Student: An arginine on a target loop meets a histidine and two glutamates from the binder. What are these proteins?
The target is an IrrE N-terminal-like domain-containing protein: MSWEAIDVLRNKLTQAGVRVVQRDCSQRGLQGLYHPSSDTLVVCRSHRSPAQVWDTLAHEATHRMQRCIGGPISDRKHHRAMYSALARSHPAEVRSIRVYPRQQQLAELEARYTAKLPPRDVLQLFDRYCGAEVRV
The starting design is a 66-residue minibinder: SKAAILKEAVANYKSLTADQQIDLAIAVHKVLEELKASGSPEDQRNAKIVKALKDELEKKYGIKFY

Predicted complex (target, then binder):
């Protein structure tokens, strides 16, 4: 995981209309927050690893891709395989999905699964699903 | 008290700017974690109040904490 990939994804989010800001908010385990009415993603300033920052950004970028196309970014017939793969690698993340309302659980599964993909794949997916929202 | 100040601010949430709402959410999280770390019974009672404020921000206003 590199800071270069993080910077590229941050720029893509900004080009898609997401207001990405930083705050001094890391001192109580907070990594960031999303403010929906202003479409603002807050990243807490911290000495966090690139992997932790990437996981947060890629997770939220997946939710943005879902908004760009008005629905899931994955084929419905692959949801069971996605769930199983995440359950093997990150079982606590699968368990925590169940706290969401049922109709939000697929969107959260996609975000947690997609954040674990290689950064190049995430960047390519973002271009695919949100590319039409980039403005000059 | 910090809990009372935050409760008043959340009661006026809709009148705040976006940046004020963001900073309020950060403050609610920070104060909640400070109170939870305290051993005093008063702070534990106030933690329950501030936890309810954080839940309101999440449930009613859609704030998502990471």
How do they fit together?

Tutor: That is the target's Arg28. The binder's second helix reaches it, along with target Arg19, Arg23 and His35, while the binder's closing strand pairs with target Gln31, Gly32 and Tyr34. Every structure and binding verdict here comes from computation, not experiment. Each mutant carries swaps in the binder and is compared with the template, the best design so far.

Student: Is the Ala18Tyr, Asp23Lys mutant going to bind the target worse?

Tutor: Yes, it is predicted to be far worse. In the template, Ala18 grazes target His35 and Ser38, and Asp23 forms a salt bridge with target Arg23. The mutant has no reliable pose. Lysine may repel the arginine, or tyrosine may crowd its neighbours.

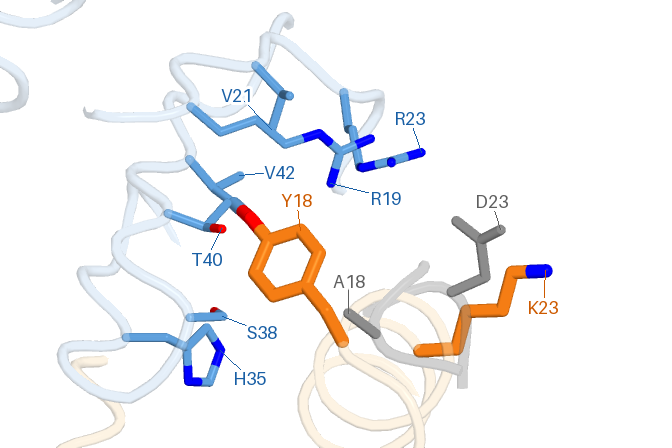
Ala18Tyr and Asp23Lys near target Arg23, His35 and Ser38, with old side chains gray, new ones orange and target residues blue. Here and below, any dashes link polar atoms that lie close in one sampled model; the text goes by what most predictions agree on, which may be fewer bonds.

Student: With Asp19Asn and Glu33Pro, does the binder hold on any differently?

Tutor: Yes, it loses much of its predicted hold and cannot be placed with confidence. The template's Asp19 bridges to target Arg19 and Arg23, and its Glu33 rests against target Arg28. Both charges go, and proline probably disturbs the helix as well.

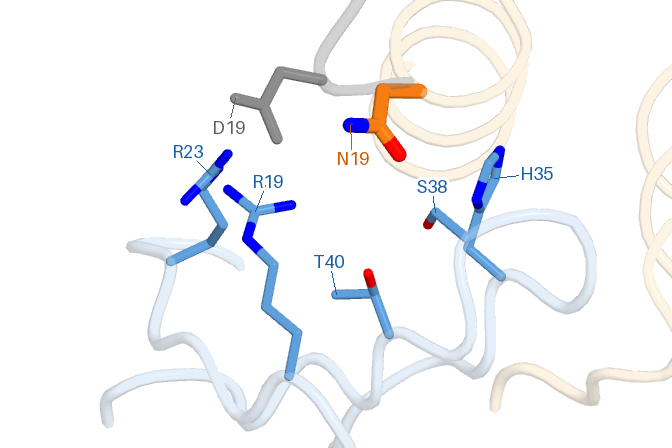
Asp19Asn, laid onto the template's pose, near target Arg19 and Arg23.

Student: So if I introduce Ala25Val and His29Leu, does binding go down?

Tutor: No, predicted binding holds steady, and a tie leaves the template unchanged. Valine, like alanine, only brushes target Leu33. Leucine keeps the histidine's contact with target Leu30 but loses its hydrogen bond to the backbone of target Arg28, which suggests that bond is dispensable.

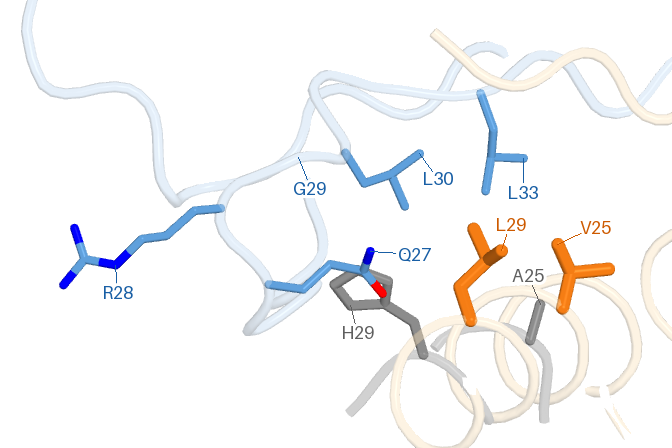
Ala25Val and His29Leu with target Arg28, Leu30 and Leu33.

Student: Where does the Ile22Ser, Gly62Tyr mutant stand relative to the template?

Tutor: Far behind in predicted binding, with no trustworthy pose. Binder Ile22 sits against target His35, Thr40 and Val42, a patch that small, polar serine probably cannot cover. Binder Gly62 skims target Tyr34 and Pro36 from a loop that may not accommodate tyrosine. Either swap could be responsible.

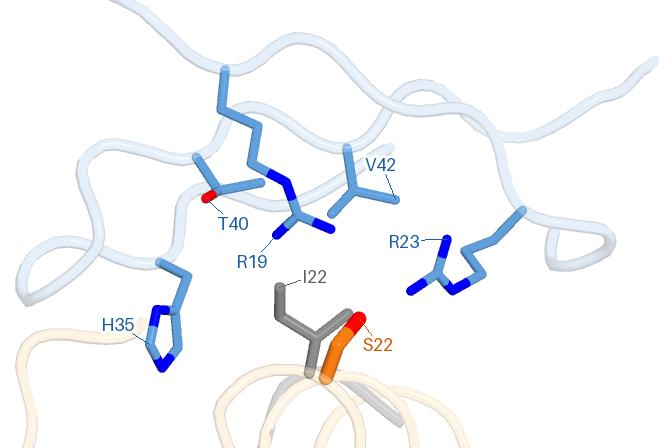
Ile22Ser, laid onto the template's pose, with target His35, Thr40 and Val42.

Student: Is the Ala18Leu, Asp19Asn mutant going to bind worse?

Tutor: Yes, modelled binding is worse. Leucine makes fuller contact than alanine with target His35 and Ser38, but asparagine gives up the salt bridges to target Arg19 and Arg23. Nearby, binder Gln21 and Ile22 lose packing against target His35 and Thr40 respectively, so the added bulk may displace useful neighbours.

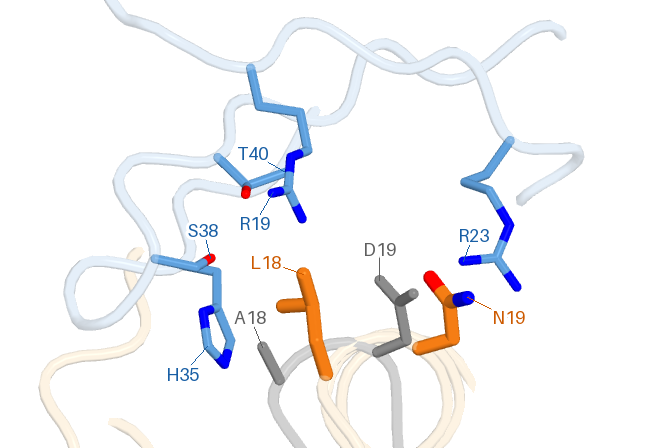
Ala18Leu and Asp19Asn with target Arg19, Arg23, His35 and Ser38.

Student: If we swap in Lys30Asp and Glu34His, does the hold change?

Tutor: Yes, it is predicted to hold on better, and this mutant becomes the template. Binder Lys30 hardly reaches target Arg28, whereas aspartate settles against it. Histidine replaces the glutamate's salt bridge to that arginine with a hydrogen bond and packing. Removing a positive charge beside an arginine plausibly helps, though neither swap can be credited alone.

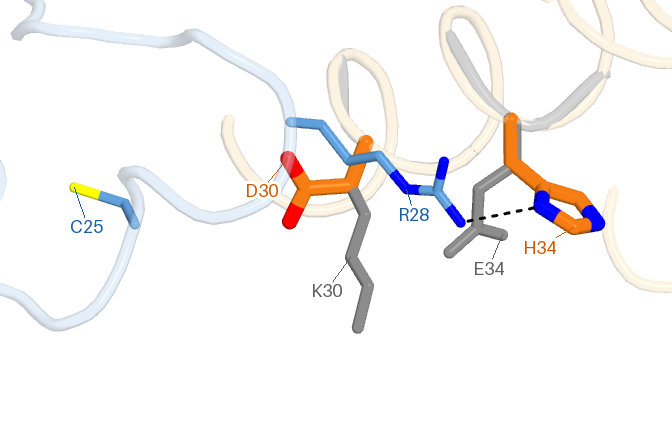
Lys30Asp and Glu34His near target Cys25 and Arg28, with the old binder laid onto the new pose.

Student: If I now introduce Asp30Ile and Lys64Met, does binding go down?

Tutor: No, it is expected to hold steady, so the template stays. Binder position 30 shifts its contact from target Arg28 to Gln27, and apparently need not be acidic. Methionine keeps the lysine's backbone hydrogen bond to target Tyr34 and its contact with target His63, though not the packing against that tyrosine.

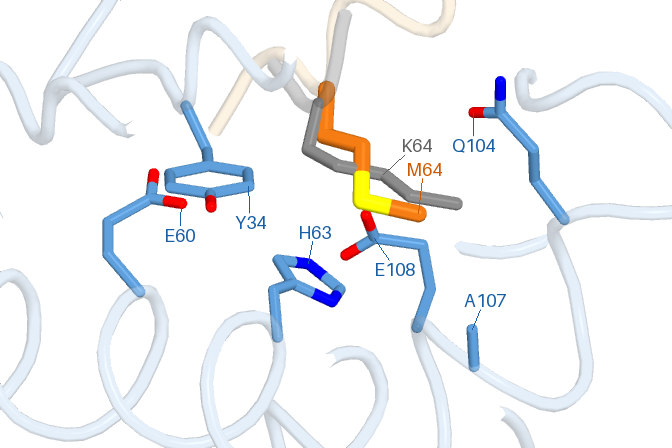
Lys64Met with target Tyr34, Glu60 and His63.

Student: Where does the Lys64Ile, Tyr66Arg mutant stand?

Tutor: Level with the template in predicted binding, so it is not kept. Isoleucine retains target Tyr34 but loses target His63. Arginine trades the tyrosine's broad contacts, including hydrogen bonds to target Asp55 and Glu93, for a salt bridge with target Glu60. The backbone pairing survives at both positions, which may explain the tolerance.

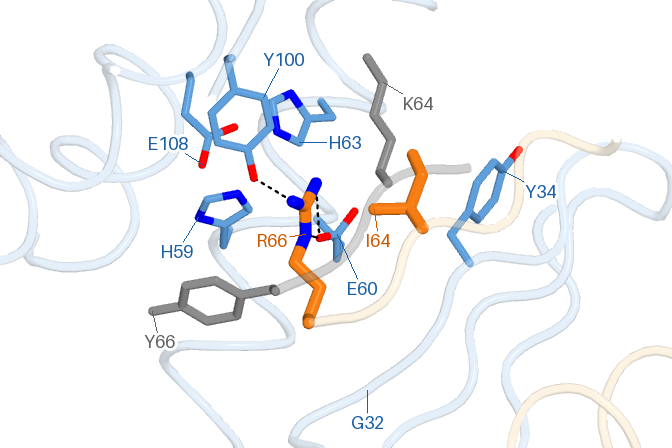
Lys64Ile and Tyr66Arg with target Gly32, Tyr34, Glu60 and His63.

Student: Is the Ile26Leu, Glu58Phe mutant going to bind worse?

Tutor: No, about equally by prediction, and the template stands. Leucine keeps the isoleucine's contacts with target Arg23 and Cys25 and adds target Leu33. In the binder's third helix, phenylalanine meets target Tyr100 where glutamate meets target Pro101. Target Arg28 gains a salt bridge from binder Asp30 but loses binder His34, so gains and losses may cancel.

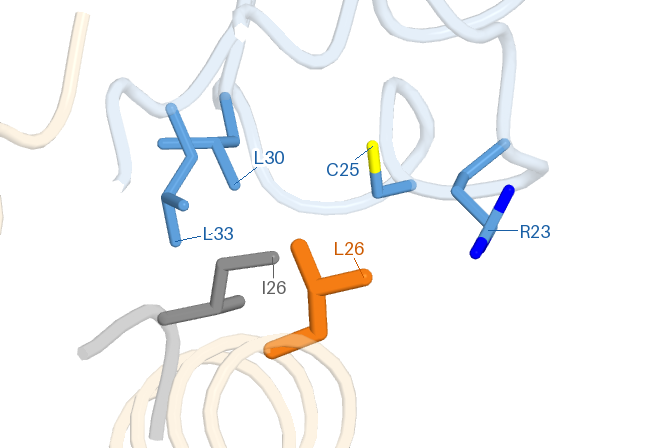
Ile26Leu with target Arg23, Cys25, Leu30 and Leu33.

Student: With Glu33Gln and His34Trp, does the binder hold on any differently?

Tutor: Not really; the modelled hold is the same, and neither swap is kept. Both new side chains still lie against target Arg28, although the histidine's hydrogen bond disappears. Covering that arginine seems to matter more here than a particular bond.

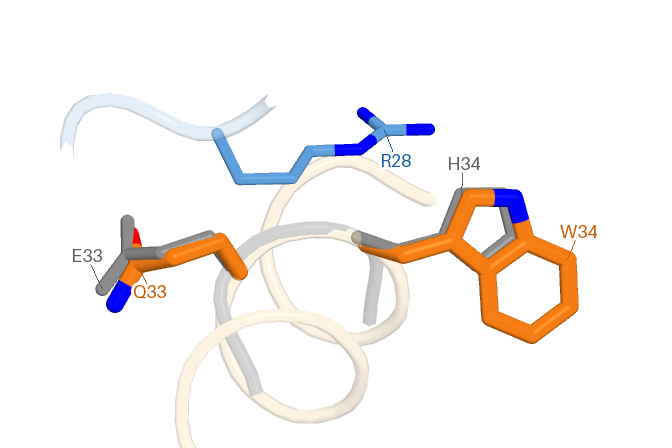
Glu33Gln and His34Trp beside target Arg28.

Student: So if I introduce Asp19Glu and His29Glu, does binding drop?

Tutor: No, computed binding holds steady, leaving the template as it is. The longer acid at binder position 19 still bridges to target Arg19 and Arg23. Binder position 29 again keeps target Leu30 while giving up the hydrogen bond to the backbone of target Arg28.

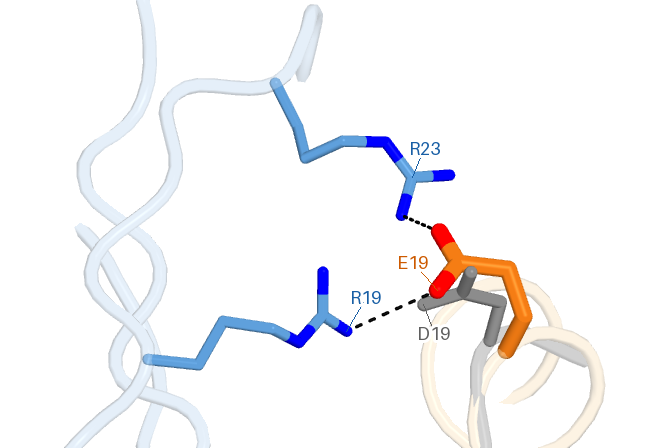
Asp19Glu with target Arg19 and Arg23.

Student: Where do Asp19Asn and Asp55Leu leave the binder?

Tutor: Level with the template in the prediction, so neither carries forward. Asparagine replaces the aspartate's salt bridges with a hydrogen bond to target Arg19. Leucine reaches target Pro101, where binder Asp55 has no stable partner. Either the bridges matter little or the new contact compensates.

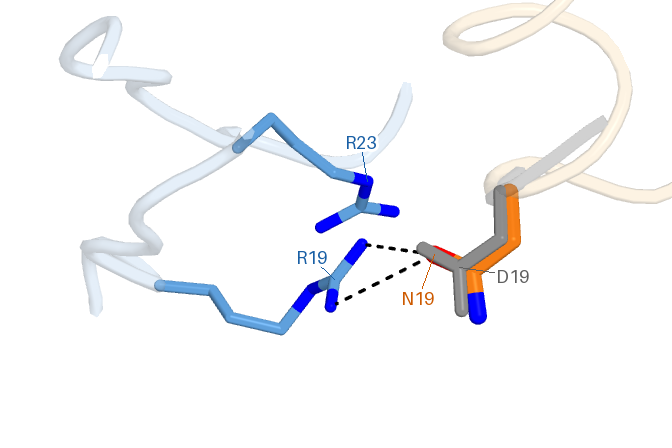
Asp19Asn with target Arg19 and Arg23.

Student: Is the Glu58Lys, Lys59Asp mutant going to bind worse?

Tutor: Yes, it is expected to be worse. Binder Glu58 leans on target Pro101, and binder Lys59 grazes target Gln103 and Gln104. With their charges reversed, neither position keeps a stable contact. Binder His34 also lets go of target Arg28, so the cost may extend beyond the third helix.

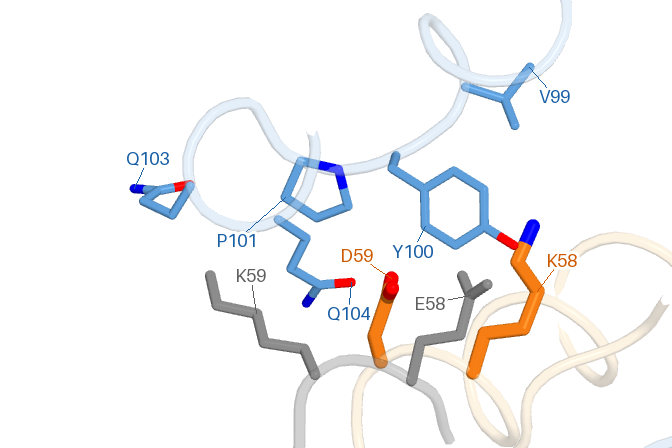
Glu58Lys and Lys59Asp near target Pro101, Gln103 and Gln104.

Student: If we swap in Asp19Glu and Asp23Asn, does the hold change?

Tutor: Yes, the predicted hold is better, and both swaps join the template. Binder position 19 loses its salt bridges and has no stable partner, while position 23 exchanges its salt bridge with target Arg23 for a hydrogen bond. Binder Asp55 gains target Pro101, but binder Ile22 and Ile26 shed some packing. These contacts do not readily explain the improvement.

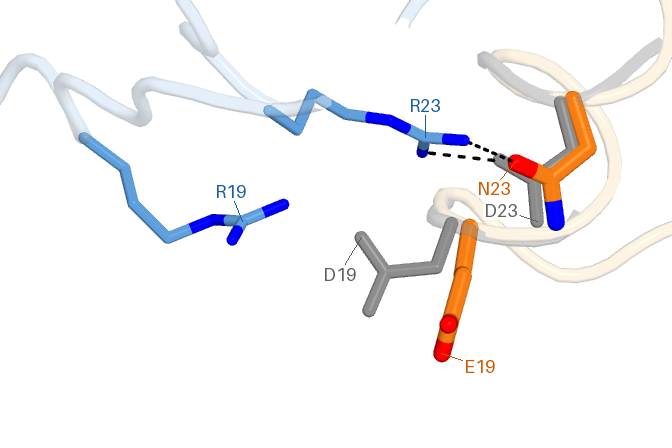
Asp19Glu and Asp23Asn with target Arg19 and Arg23.

Student: If I introduce Ile22Asn and Ile26Trp, does binding go down?

Tutor: Yes, predicted binding drops sharply, and no dependable pose emerges. The template's Ile22 covers target His35 and Thr40, and its Ile26 covers target Cys25 and Leu30. Asparagine may be too polar for the first patch, and tryptophan too large for the second.

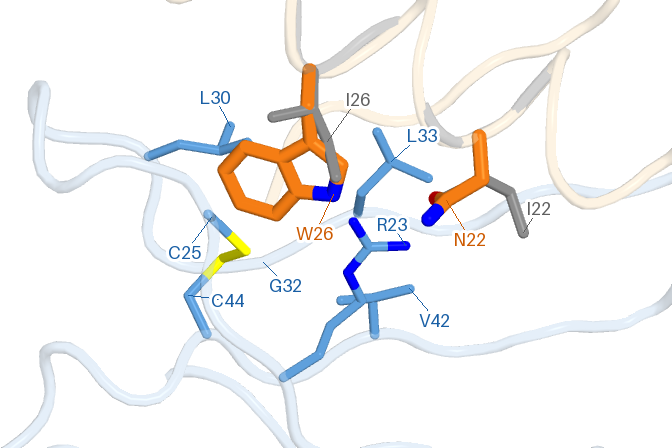
Ile22Asn and Ile26Trp, laid onto the template's pose, with target Cys25, Leu30, Leu33 and Val42.

Student: Where does the Gly62Leu, Lys64Glu mutant stand?

Tutor: Far behind the template in modelled binding. Leucine, like glycine, only skims target Tyr34 and Pro36. Glutamate keeps the backbone pairing with target Tyr34 but loses target His63 and sits near target Glu60, which probably repels it. The binder's third helix also loses contacts with target Val99 and Pro101, perhaps because replacing glycine strains the adjoining loop.

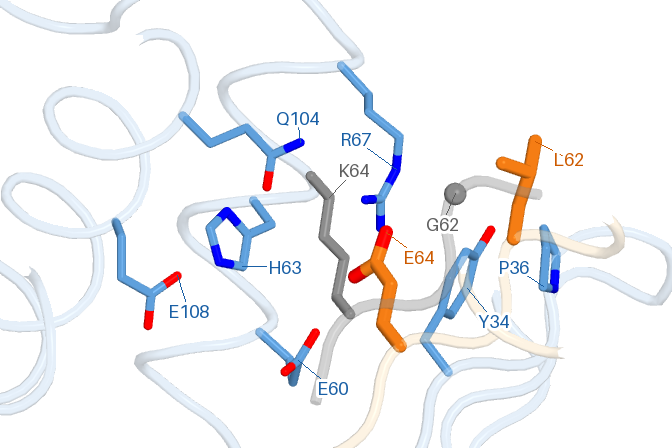
Gly62Leu and Lys64Glu with target Tyr34, Pro36, Glu60 and His63.

Student: Is the Asn23Asp, His34Glu mutant going to bind worse?

Tutor: No, it is predicted to bind about equally, so the template stays. Aspartate turns the hydrogen bond with target Arg23 back into a salt bridge, and glutamate rests against target Arg28 as histidine does. Both restore starting residues, which suggests neither binder Asn23 nor His34 is essential.

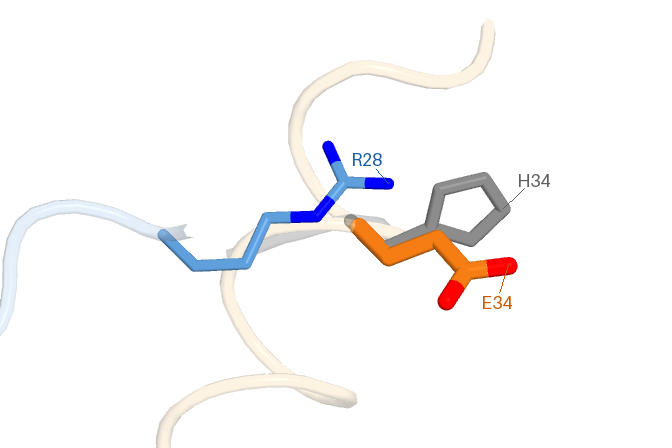
His34Glu beside target Arg28.

Student: Which design comes out best overall?

Tutor: The one carrying Asp19Glu, Asp23Asn, Lys30Asp and Glu34His. Its predicted binding is far better than the start's, and its interface is modelled with confidence.
Its sequence is: SKAAILKEAVANYKSLTAEQQINLAIAVHDVLEHLKASGSPEDQRNAKIVKALKDELEKKYGIKFY

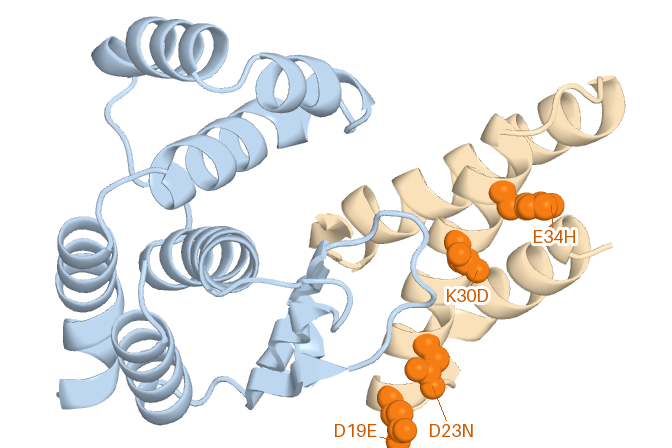
The whole final complex, with the target pale blue, the binder pale orange and side chains that differ from the start as orange spheres.

Student: So what does this target want from a binder?

Tutor: The predictions favor medium-sized hydrophobic side chains in the middle of the second helix: isoleucine at 22 against target His35 and Thr40, and isoleucine or leucine at 26 against target Cys25. Beside them, binder Gln21 hydrogen-bonds to target His35, and asparagine or aspartate at 23 suits target Arg23. Binder positions 29, 30, 33 and 34 surround target Arg28 and accept varied side chains, with aspartate or isoleucine at 30 in the better designs.

They also favor a strand at binder positions 64 to 66 that pairs with the target's backbone, with lysine, methionine or isoleucine at 64 and tyrosine or arginine at 66, plus a third helix that reaches target Val99 and Pro101.

Because the swaps come in pairs, the warnings are inferences. In the binder, the predictions argue against bulk at 18, a polar residue at 22, tryptophan at 26, proline at 33, reversed charges at 58 and 59, and replacing Gly62. They also discourage bringing like charges together, as with lysine facing target Arg23 or glutamate beside target Glu60.